Researcher: The target is an HTH arsR-type domain-containing protein from Nitrososphaera: MKGTLDSITASSKWIEQTLSSKVRIRILVFLAANRGRAFSRYKISSATNVSAKEVSKHMKILVEAKLVKTVSGGVMLYSFDEGELALLFAEFLRRCVS

The starting binder is a nanobody, numbered sequentially along its chain: QVQLVESGGGLVQAGGSLRLSCAASGSSFVIDRAGWYRQAPGKERELVAAIESDGSINYADSVKGRFTISRDNAKNTVYLQMNSLKPEDTAVYYCNFKVFIPDGGTYRRGEYWGKGTPVTVSS

This is the structural model for those sequences.
Amino acid sequence: MKGTLDSITASSKWIEQTLSSKVRIRILVFLAANRGRAFSRYKISSATNVSAKEVSKHMKILVEAKLVKTVSGGVMLYSFDEGELALLFAEFLRRCVS
Amino acid sequence: QVQLVESGGGLVQAGGSLRLSCAASGSSFVIDRAGWYRQAPGKERELVAAIESDGSINYADSVKGRFTISRDNAKNTVYLQMNSLKPEDTAVYYCNFKVFIPDGGTYRRGEYWGKGTPVTVSS
Repeated sequence: MKGTLDSITASSKWIEQTLSSKVRIRILVFLAANRGRAFSRYKISSATNVSAKEVSKHMKILVEAKLVKTVSGGVMLYSFDEGELALLFAEFLRRCVS
Repeated sequence: QVQLVESGGGLVQAGGSLRLSCAASGSSFVIDRAGWYRQAPGKERELVAAIESDGSINYADSVKGRFTISRDNAKNTVYLQMNSLKPEDTAVYYCNFKVFIPDGGTYRRGEYWGKGTPVTVSS
């Protein structure tokens, strides 16, 4: 009960820090809709109409939130994360439009 | 396409050590995740160890403290150092790579398995 309330309060801060930007949400939704593919910041930039510099800023937040992962091998790539949190979030998004 | 070649298996006495290698070759790709699985006769294939692109590592409980996974990105090679081997470690060991392959300006997922390298630990 008390622990449940503390957990809800912590979730509110995570939501405010992670989902407070319309641009960041647009990038996140783009990646979630393209699960199983990876993109450079430049490809994300062109696909979402957000500057590559701003994409990099948003990616840092999304990676820290465990909704996006990085993959490097000469070029930095971003993909929607495959962890439990990210998969639950993708299901949440899918349910929001049904 | 990507081809995986395991090496380093064989017969070893209990308490001994082996070092497995798995080298990936082929077209351009970016390694997302590399790992080792094993399968003993009559049992299901199980995860032994995996290393993610961010360097985080997961081990099966049965091998923690005895096995160490590592990766050399320049050589596209993953290693499994197996110390303090026990007869129950006897199995065929398979390497597994999850990769991203260039595909029309973006990257698509690919997954590859080695053919396996047998490890036998005698008592």

Modeller: Every structure and binding outcome here is computed, not measured.

Researcher: What would you expect from changing lysine 98 to arginine and threonine 106 to serine, both in CDR3?

Modeller: Expect stronger binding, probably. Lys98 has no lasting contact, whereas Arg98 forms a salt bridge with the target's Glu82, despite lying near its positive Lys69. Ser106 keeps threonine's hydrogen bond to the target's Arg37 and contact with Phe39, but loses Lys43. The new bridge may explain the gain, though neither edit is tested alone. This mutant becomes the incumbent, the design to beat.

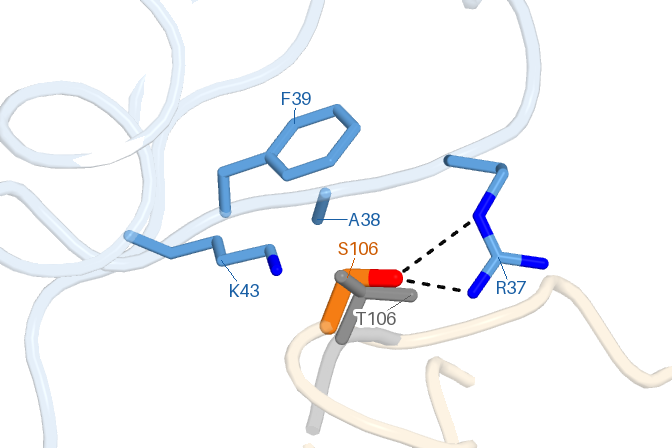
Threonine 106 to serine near the target's Arg37, Phe39 and Lys43, with the old side chain gray, the new one orange and target residues blue. Each close-up shows one of several predicted models, with close polar atoms joined by dashes; the discussion ignores those that don't recur across predictions.

Researcher: Does changing aspartate 32 to phenylalanine, in CDR1, reduce the binder's hold?

Modeller: Yes, the predicted hold is greatly reduced. Asp32 forms a salt bridge with the target's Lys69, while phenylalanine only rests against Val71. The binder's Arg98 also loses its bridge to Glu82, suggesting that Asp32 helps position it.

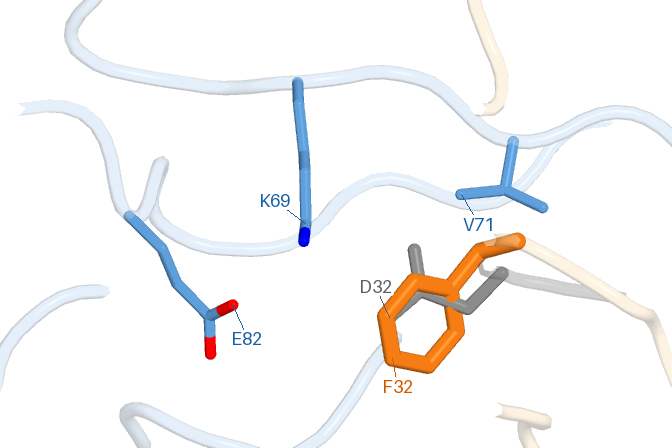
Aspartate 32 to phenylalanine, with the target's Lys69, Val71 and Glu82.

Researcher: Explain how aspartate 32 to asparagine, with serine 53 to histidine in CDR2, changes binding.

Modeller: It sharply erodes predicted binding. Asn32, similar in shape but neutral, meets the target's Val71, and the bridges to Lys69 and Glu82 from binder positions 32 and 98 vanish. His53 keeps serine's hydrogen bond to the target's Thr70 backbone but leans on Lys69 instead of Val71. I suspect the lost charge, though histidine may contribute.

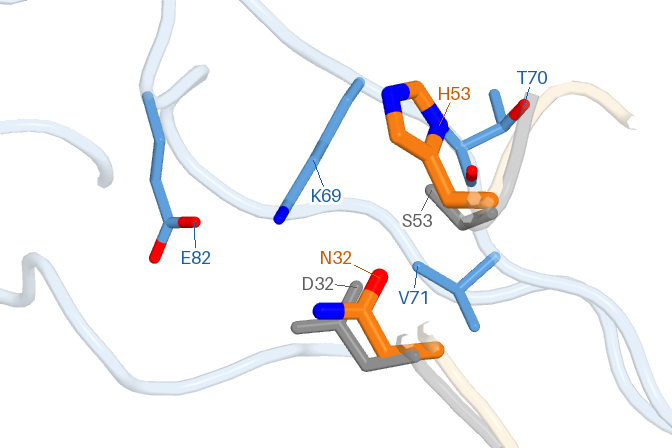
Aspartate 32 to asparagine and serine 53 to histidine, with the target's Lys69, Thr70 and Val71.

Researcher: What would you expect from aspartate 32 to threonine, phenylalanine 100 to leucine and serine 106 to tyrosine?

Modeller: Expect much weaker binding. No reliable bound arrangement emerges, so I cannot describe new contacts or single out an edit. In the incumbent, Phe100 of CDR3 lies against the target's Arg37, Ala38 and Val71, a surface that leucine might cover less well.

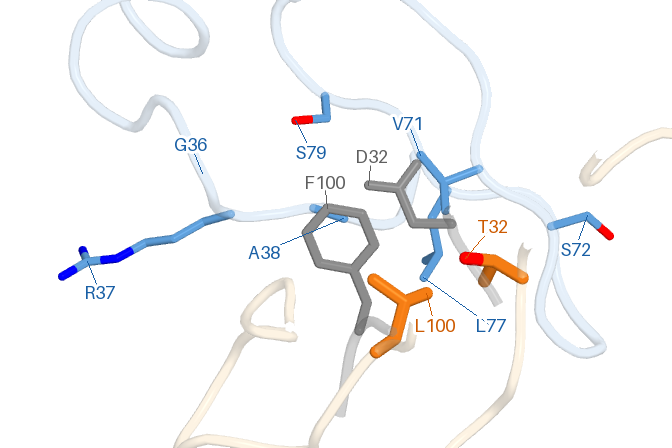
Phenylalanine 100 to leucine and aspartate 32 to threonine, with the target's Arg37, Ala38 and Val71.

Researcher: Does tyrosine 107 to methionine, in CDR3, loosen the hold?

Modeller: Yes, the modelled hold is far weaker. Both residues make a backbone-to-backbone hydrogen bond with the target's Ala38 and nestle against Ala38 and Leu77, so the contacts don't explain it. A rigid, flat ring may fit better than a flexible chain.

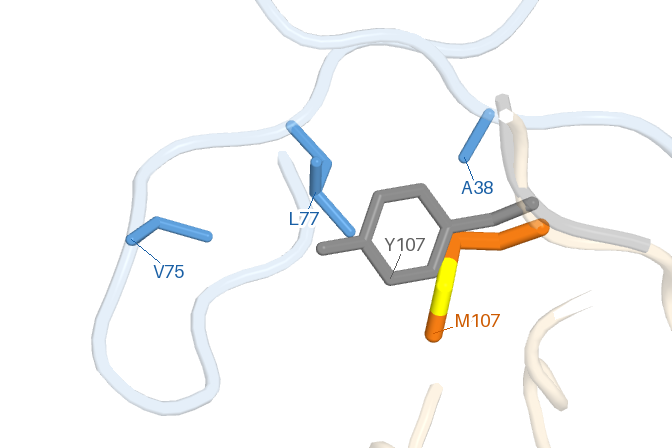
Tyrosine 107 to methionine, with the target's Ala38, Val75 and Leu77.

Researcher: How does serine 53 to alanine change binding?

Modeller: It leaves predicted binding about as is. Alanine still touches the target's Val71 but has no hydroxyl to bond with the Thr70 backbone, so that bond seems dispensable. The incumbent stays.

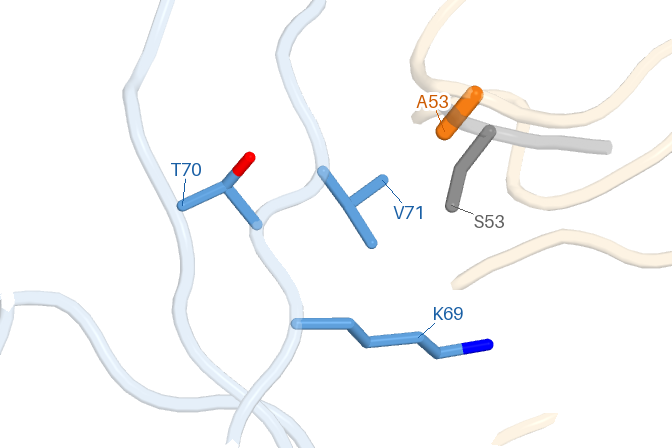
Serine 53 to alanine, with the target's Thr70 and Val71.

Researcher: What should I expect from arginine 98 to methionine and arginine 109 to threonine, both in CDR3?

Modeller: Weaker binding, likely. Each arginine forms a salt bridge with the target's Glu82. Met98 makes no lasting contact, and Thr109 retains only the backbone hydrogen bond and packing with the target's Gly36. Losing the bridges apparently outweighs any relief from repulsion by Lys69.

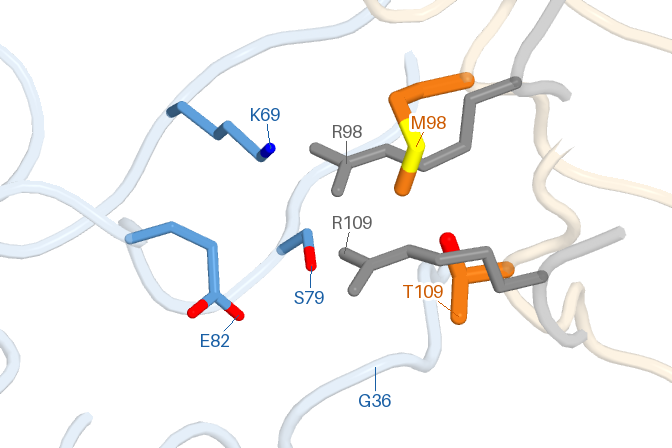
Arginine 109 to threonine and arginine 98 to methionine, with the target's Gly36, Lys69 and Glu82.

Researcher: Does aspartate 32 to methionine reduce the hold?

Modeller: Yes, the predicted hold is reduced, though less than with phenylalanine. Methionine likewise trades the bridge to the target's Lys69 for contact with Val71, and the binder's Arg98 again lets go of Glu82. Hydrophobic contact seems a poor substitute for charge here.

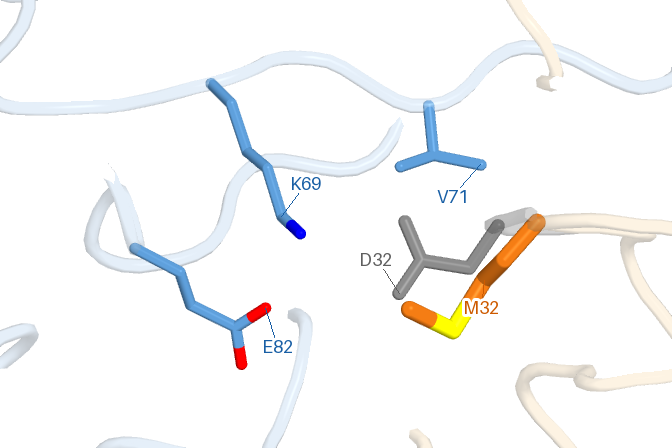
Aspartate 32 to methionine, with the target's Lys69, Val71 and Glu82.

Researcher: Explain briefly what serine 106 to aspartate does.

Modeller: It erodes computed binding. The hydrogen bond to the target's Arg37 becomes a salt bridge, and the Phe39 contact stays, so the contacts alone don't account for the loss. The binder's Asp103 already pairs with Arg37, and perhaps another carboxylate costs more to strip of water than it returns.

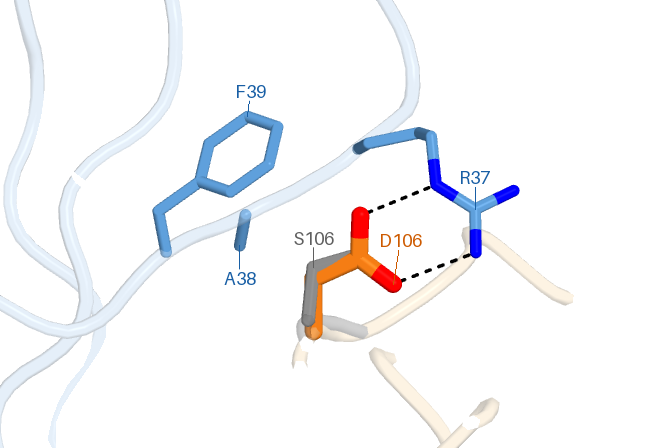
Serine 106 to aspartate, with the target's Arg37 and Phe39.

Researcher: What would you expect from aspartate 32 to lysine, glycine 105 to aspartate and serine 106 to glutamine?

Modeller: Expect far weaker binding. Lys32 pairs with the target's Glu82 instead of Lys69, and the binder's Arg98 loses Glu82. Asp105 bridges to Lys43 on a target helix, which glycine only grazes. Gln106 keeps the Arg37 hydrogen bond and Phe39 contact, but the binder's Asp103 loses its backbone bond to Arg37. The new bridges evidently don't compensate, though the edits can't be separated.

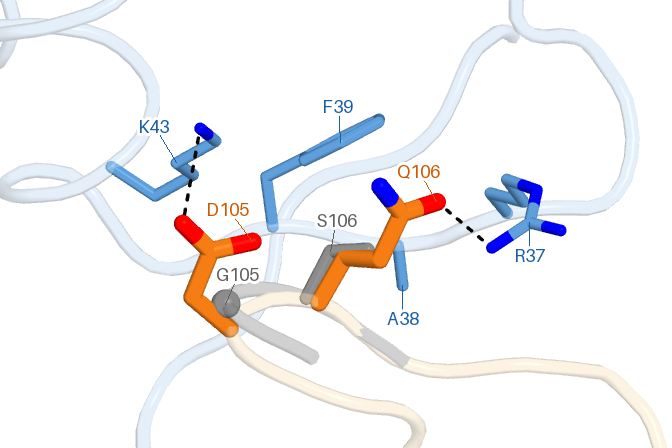
Serine 106 to glutamine and glycine 105 to aspartate, with the target's Arg37, Phe39 and Lys43.

Researcher: Do isoleucine 31 to methionine, in CDR1, and serine 106 to alanine weaken the hold?

Modeller: Yes, the modelled hold is reduced. Either residue at 31 only brushes the target's Val71 and Ser72. Ala106 still touches Phe39 but cannot hydrogen-bond to Arg37, and the binder's Asp103 loses its salt bridge there too. That points toward the missing hydroxyl without isolating it.

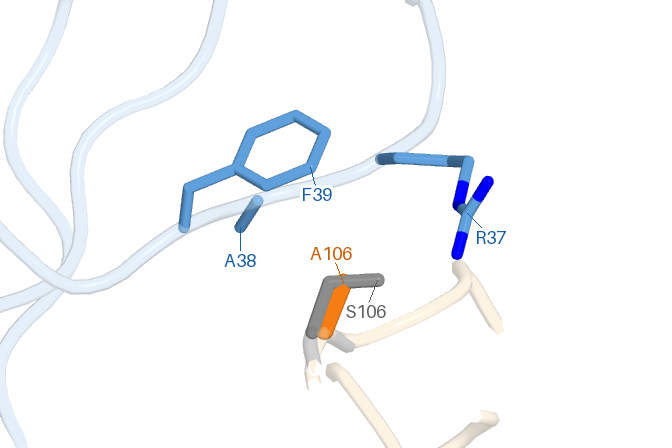
Serine 106 to alanine, with the target's Arg37 and Phe39.

Researcher: How does serine 53 to asparagine change binding?

Modeller: It boosts predicted binding. Asparagine stays against the target's Val71 and hydrogen-bonds to the backbone of Ser72 instead of Thr70. Since alanine shows little cost to losing the old bond, the longer amide plausibly reaches a more useful partner on this strand. This mutant is the new incumbent.

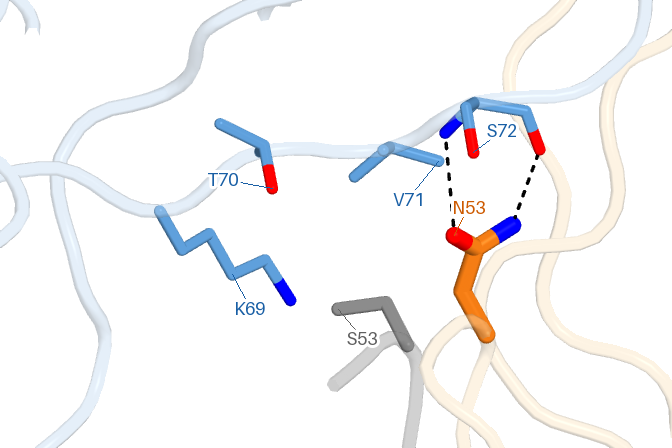
Serine 53 to asparagine, with the target's Thr70, Val71 and Ser72.

Researcher: What would you expect from arginine 98 to serine and arginine 109 to valine?

Modeller: Much weaker binding, probably. Ser98 makes no stable contact, and Val109 holds only the target's Gly36, through packing and the backbone bond. Again Glu82 loses its arginine partners, which suggests that positive charge matters here without showing which arginine matters more.

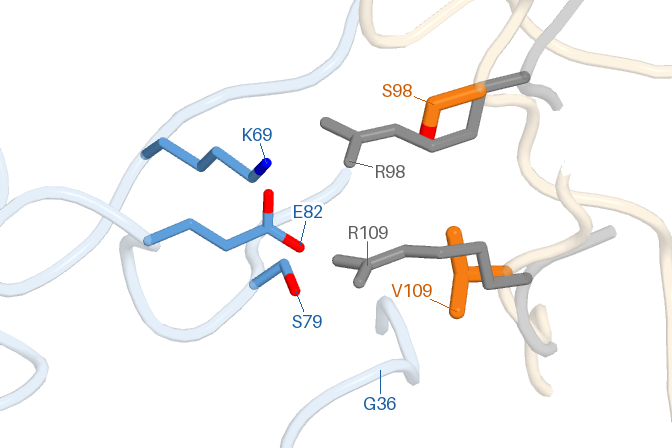
Arginine 109 to valine and arginine 98 to serine, with the target's Gly36, Lys69 and Glu82.

Researcher: Do tyrosine 107 to asparagine and arginine 108 to threonine reduce the hold?

Modeller: Yes, the predicted hold drops steeply. Asn107 keeps tyrosine's contacts with the target's Ala38 and Leu77 and adds a hydrogen bond to the Ala38 backbone. Thr108, like arginine, only skims Gly36 and Arg37. However, the binder's Asp103 loses its backbone bond and salt bridge to Arg37, so one or both edits may unsettle CDR3.

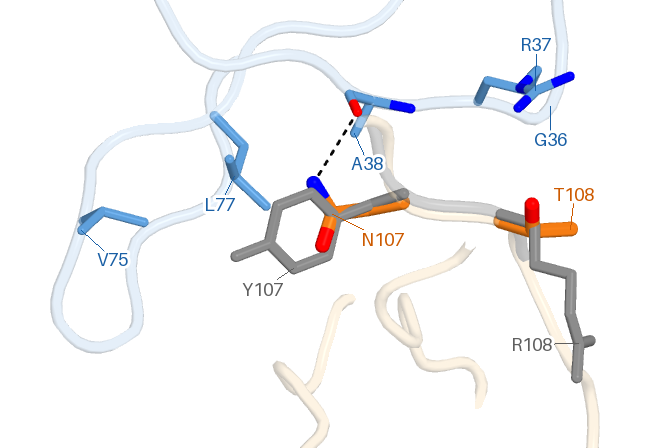
Tyrosine 107 to asparagine and arginine 108 to threonine, with the target's Gly36, Arg37, Ala38 and Leu77.

Researcher: Explain what tyrosine 107 to leucine does.

Modeller: It greatly erodes computed binding. Leucine keeps the backbone bond to the target's Ala38 and touches Leu77, but no longer lies snugly against Ala38. Taken with methionine, this suggests that hydrophobicity alone cannot replace tyrosine's broad ring.

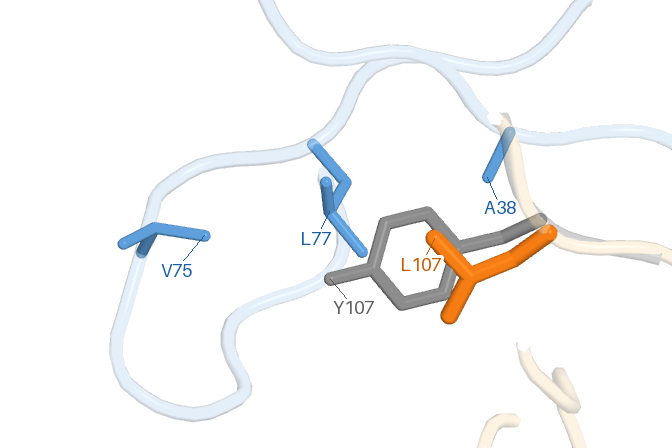
Tyrosine 107 to leucine, with the target's Ala38, Val75 and Leu77.

Researcher: What should I expect from phenylalanine 100 to glutamine, aspartate 103 to phenylalanine and serine 106 to aspartate?

Modeller: Expect far weaker binding, with no trustworthy bound structure to inspect. In the incumbent, all three positions meet the target's Arg37, so the mutant alters packing, a salt bridge and hydrogen bonding together. Asp106 is unfavorable by itself, but I can't apportion the rest.

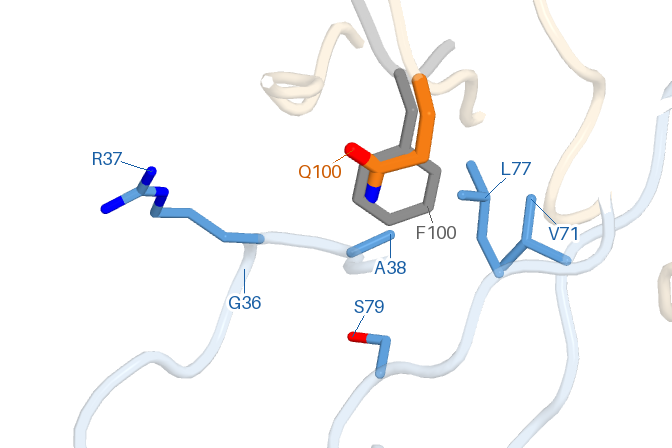
Phenylalanine 100 to glutamine, with the target's Arg37, Ala38 and Val71.

Researcher: Do alanine 34 to serine, arginine 108 to leucine and glycine 110 to valine loosen the hold?

Modeller: No, the predicted hold becomes firmer. In CDR3, Leu108 settles against the target's Arg37, which Arg108 hardly reaches, and removes a positive charge near it. Positions 34 in CDR1 and 110 in CDR3 make no lasting target contact before or after. Leucine is the visible explanation, but the others could help by shaping the loops. All three edits enter the incumbent.

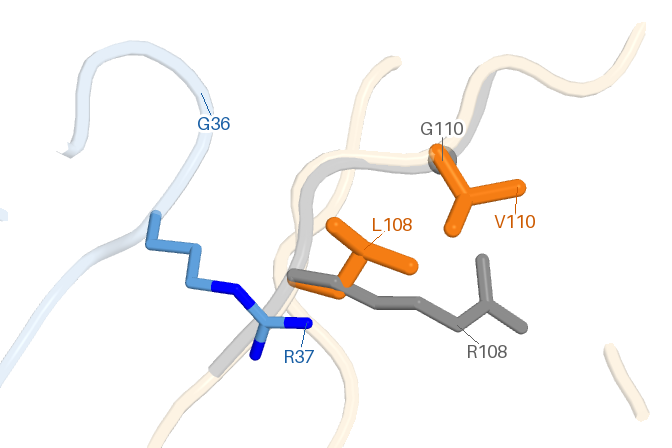
Arginine 108 to leucine and glycine 110 to valine, with the target's Gly36 and Arg37.

Researcher: Which design is best overall?

Modeller: That last incumbent, carrying Ser34, Asn53, Arg98, Ser106, Leu108 and Val110. It is predicted to bind far better than the start, with a confidently modelled interface. Its sequence is: QVQLVESGGGLVQAGGSLRLSCAASGSSFVIDRSGWYRQAPGKERELVAAIENDGSINYADSVKGRFTISRDNAKNTVYLQMNSLKPEDTAVYYCNFRVFIPDGGSYLRVEYWGKGTPVTVSS

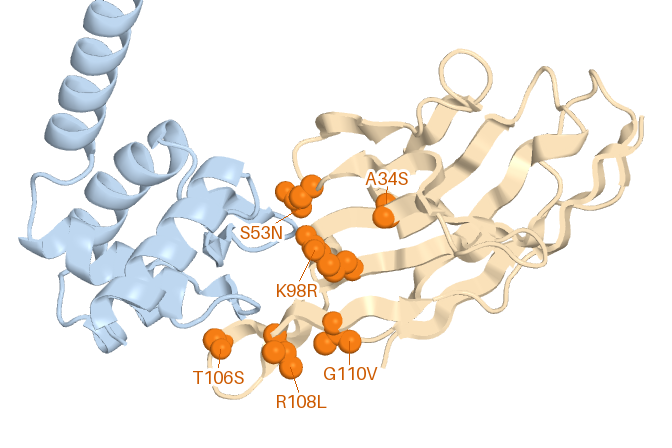
The final complex, with the target pale blue, the binder pale orange and side chains that differ from the start as orange spheres.

Researcher: What does this target want from a binder?

Modeller: The predictions favor matched charges at the target's Lys69 and Glu82: aspartate at binder position 32, with arginines at 98 and 109. Along the target's Gly36 to Phe39, they favor CDR3 backbone bonds from 107 and 109, and tyrosine at 107 against Ala38 and Leu77. Around its Arg37, the best design has Phe100, Asp103, a small hydroxyl-bearing Ser106 and hydrophobic Leu108, though their separate contributions are less certain. At its Val71 and Ser72, the binder's Val30 supplies packing, and asparagine is favored at 53 for reaching the backbone.

The predictions argue against removing the negative charge at binder position 32, dropping both arginines, replacing Tyr107 with a nonaromatic residue or putting aspartate at 106. A new salt bridge or hydrogen bond does not by itself mean better predicted binding, especially when existing ones are lost.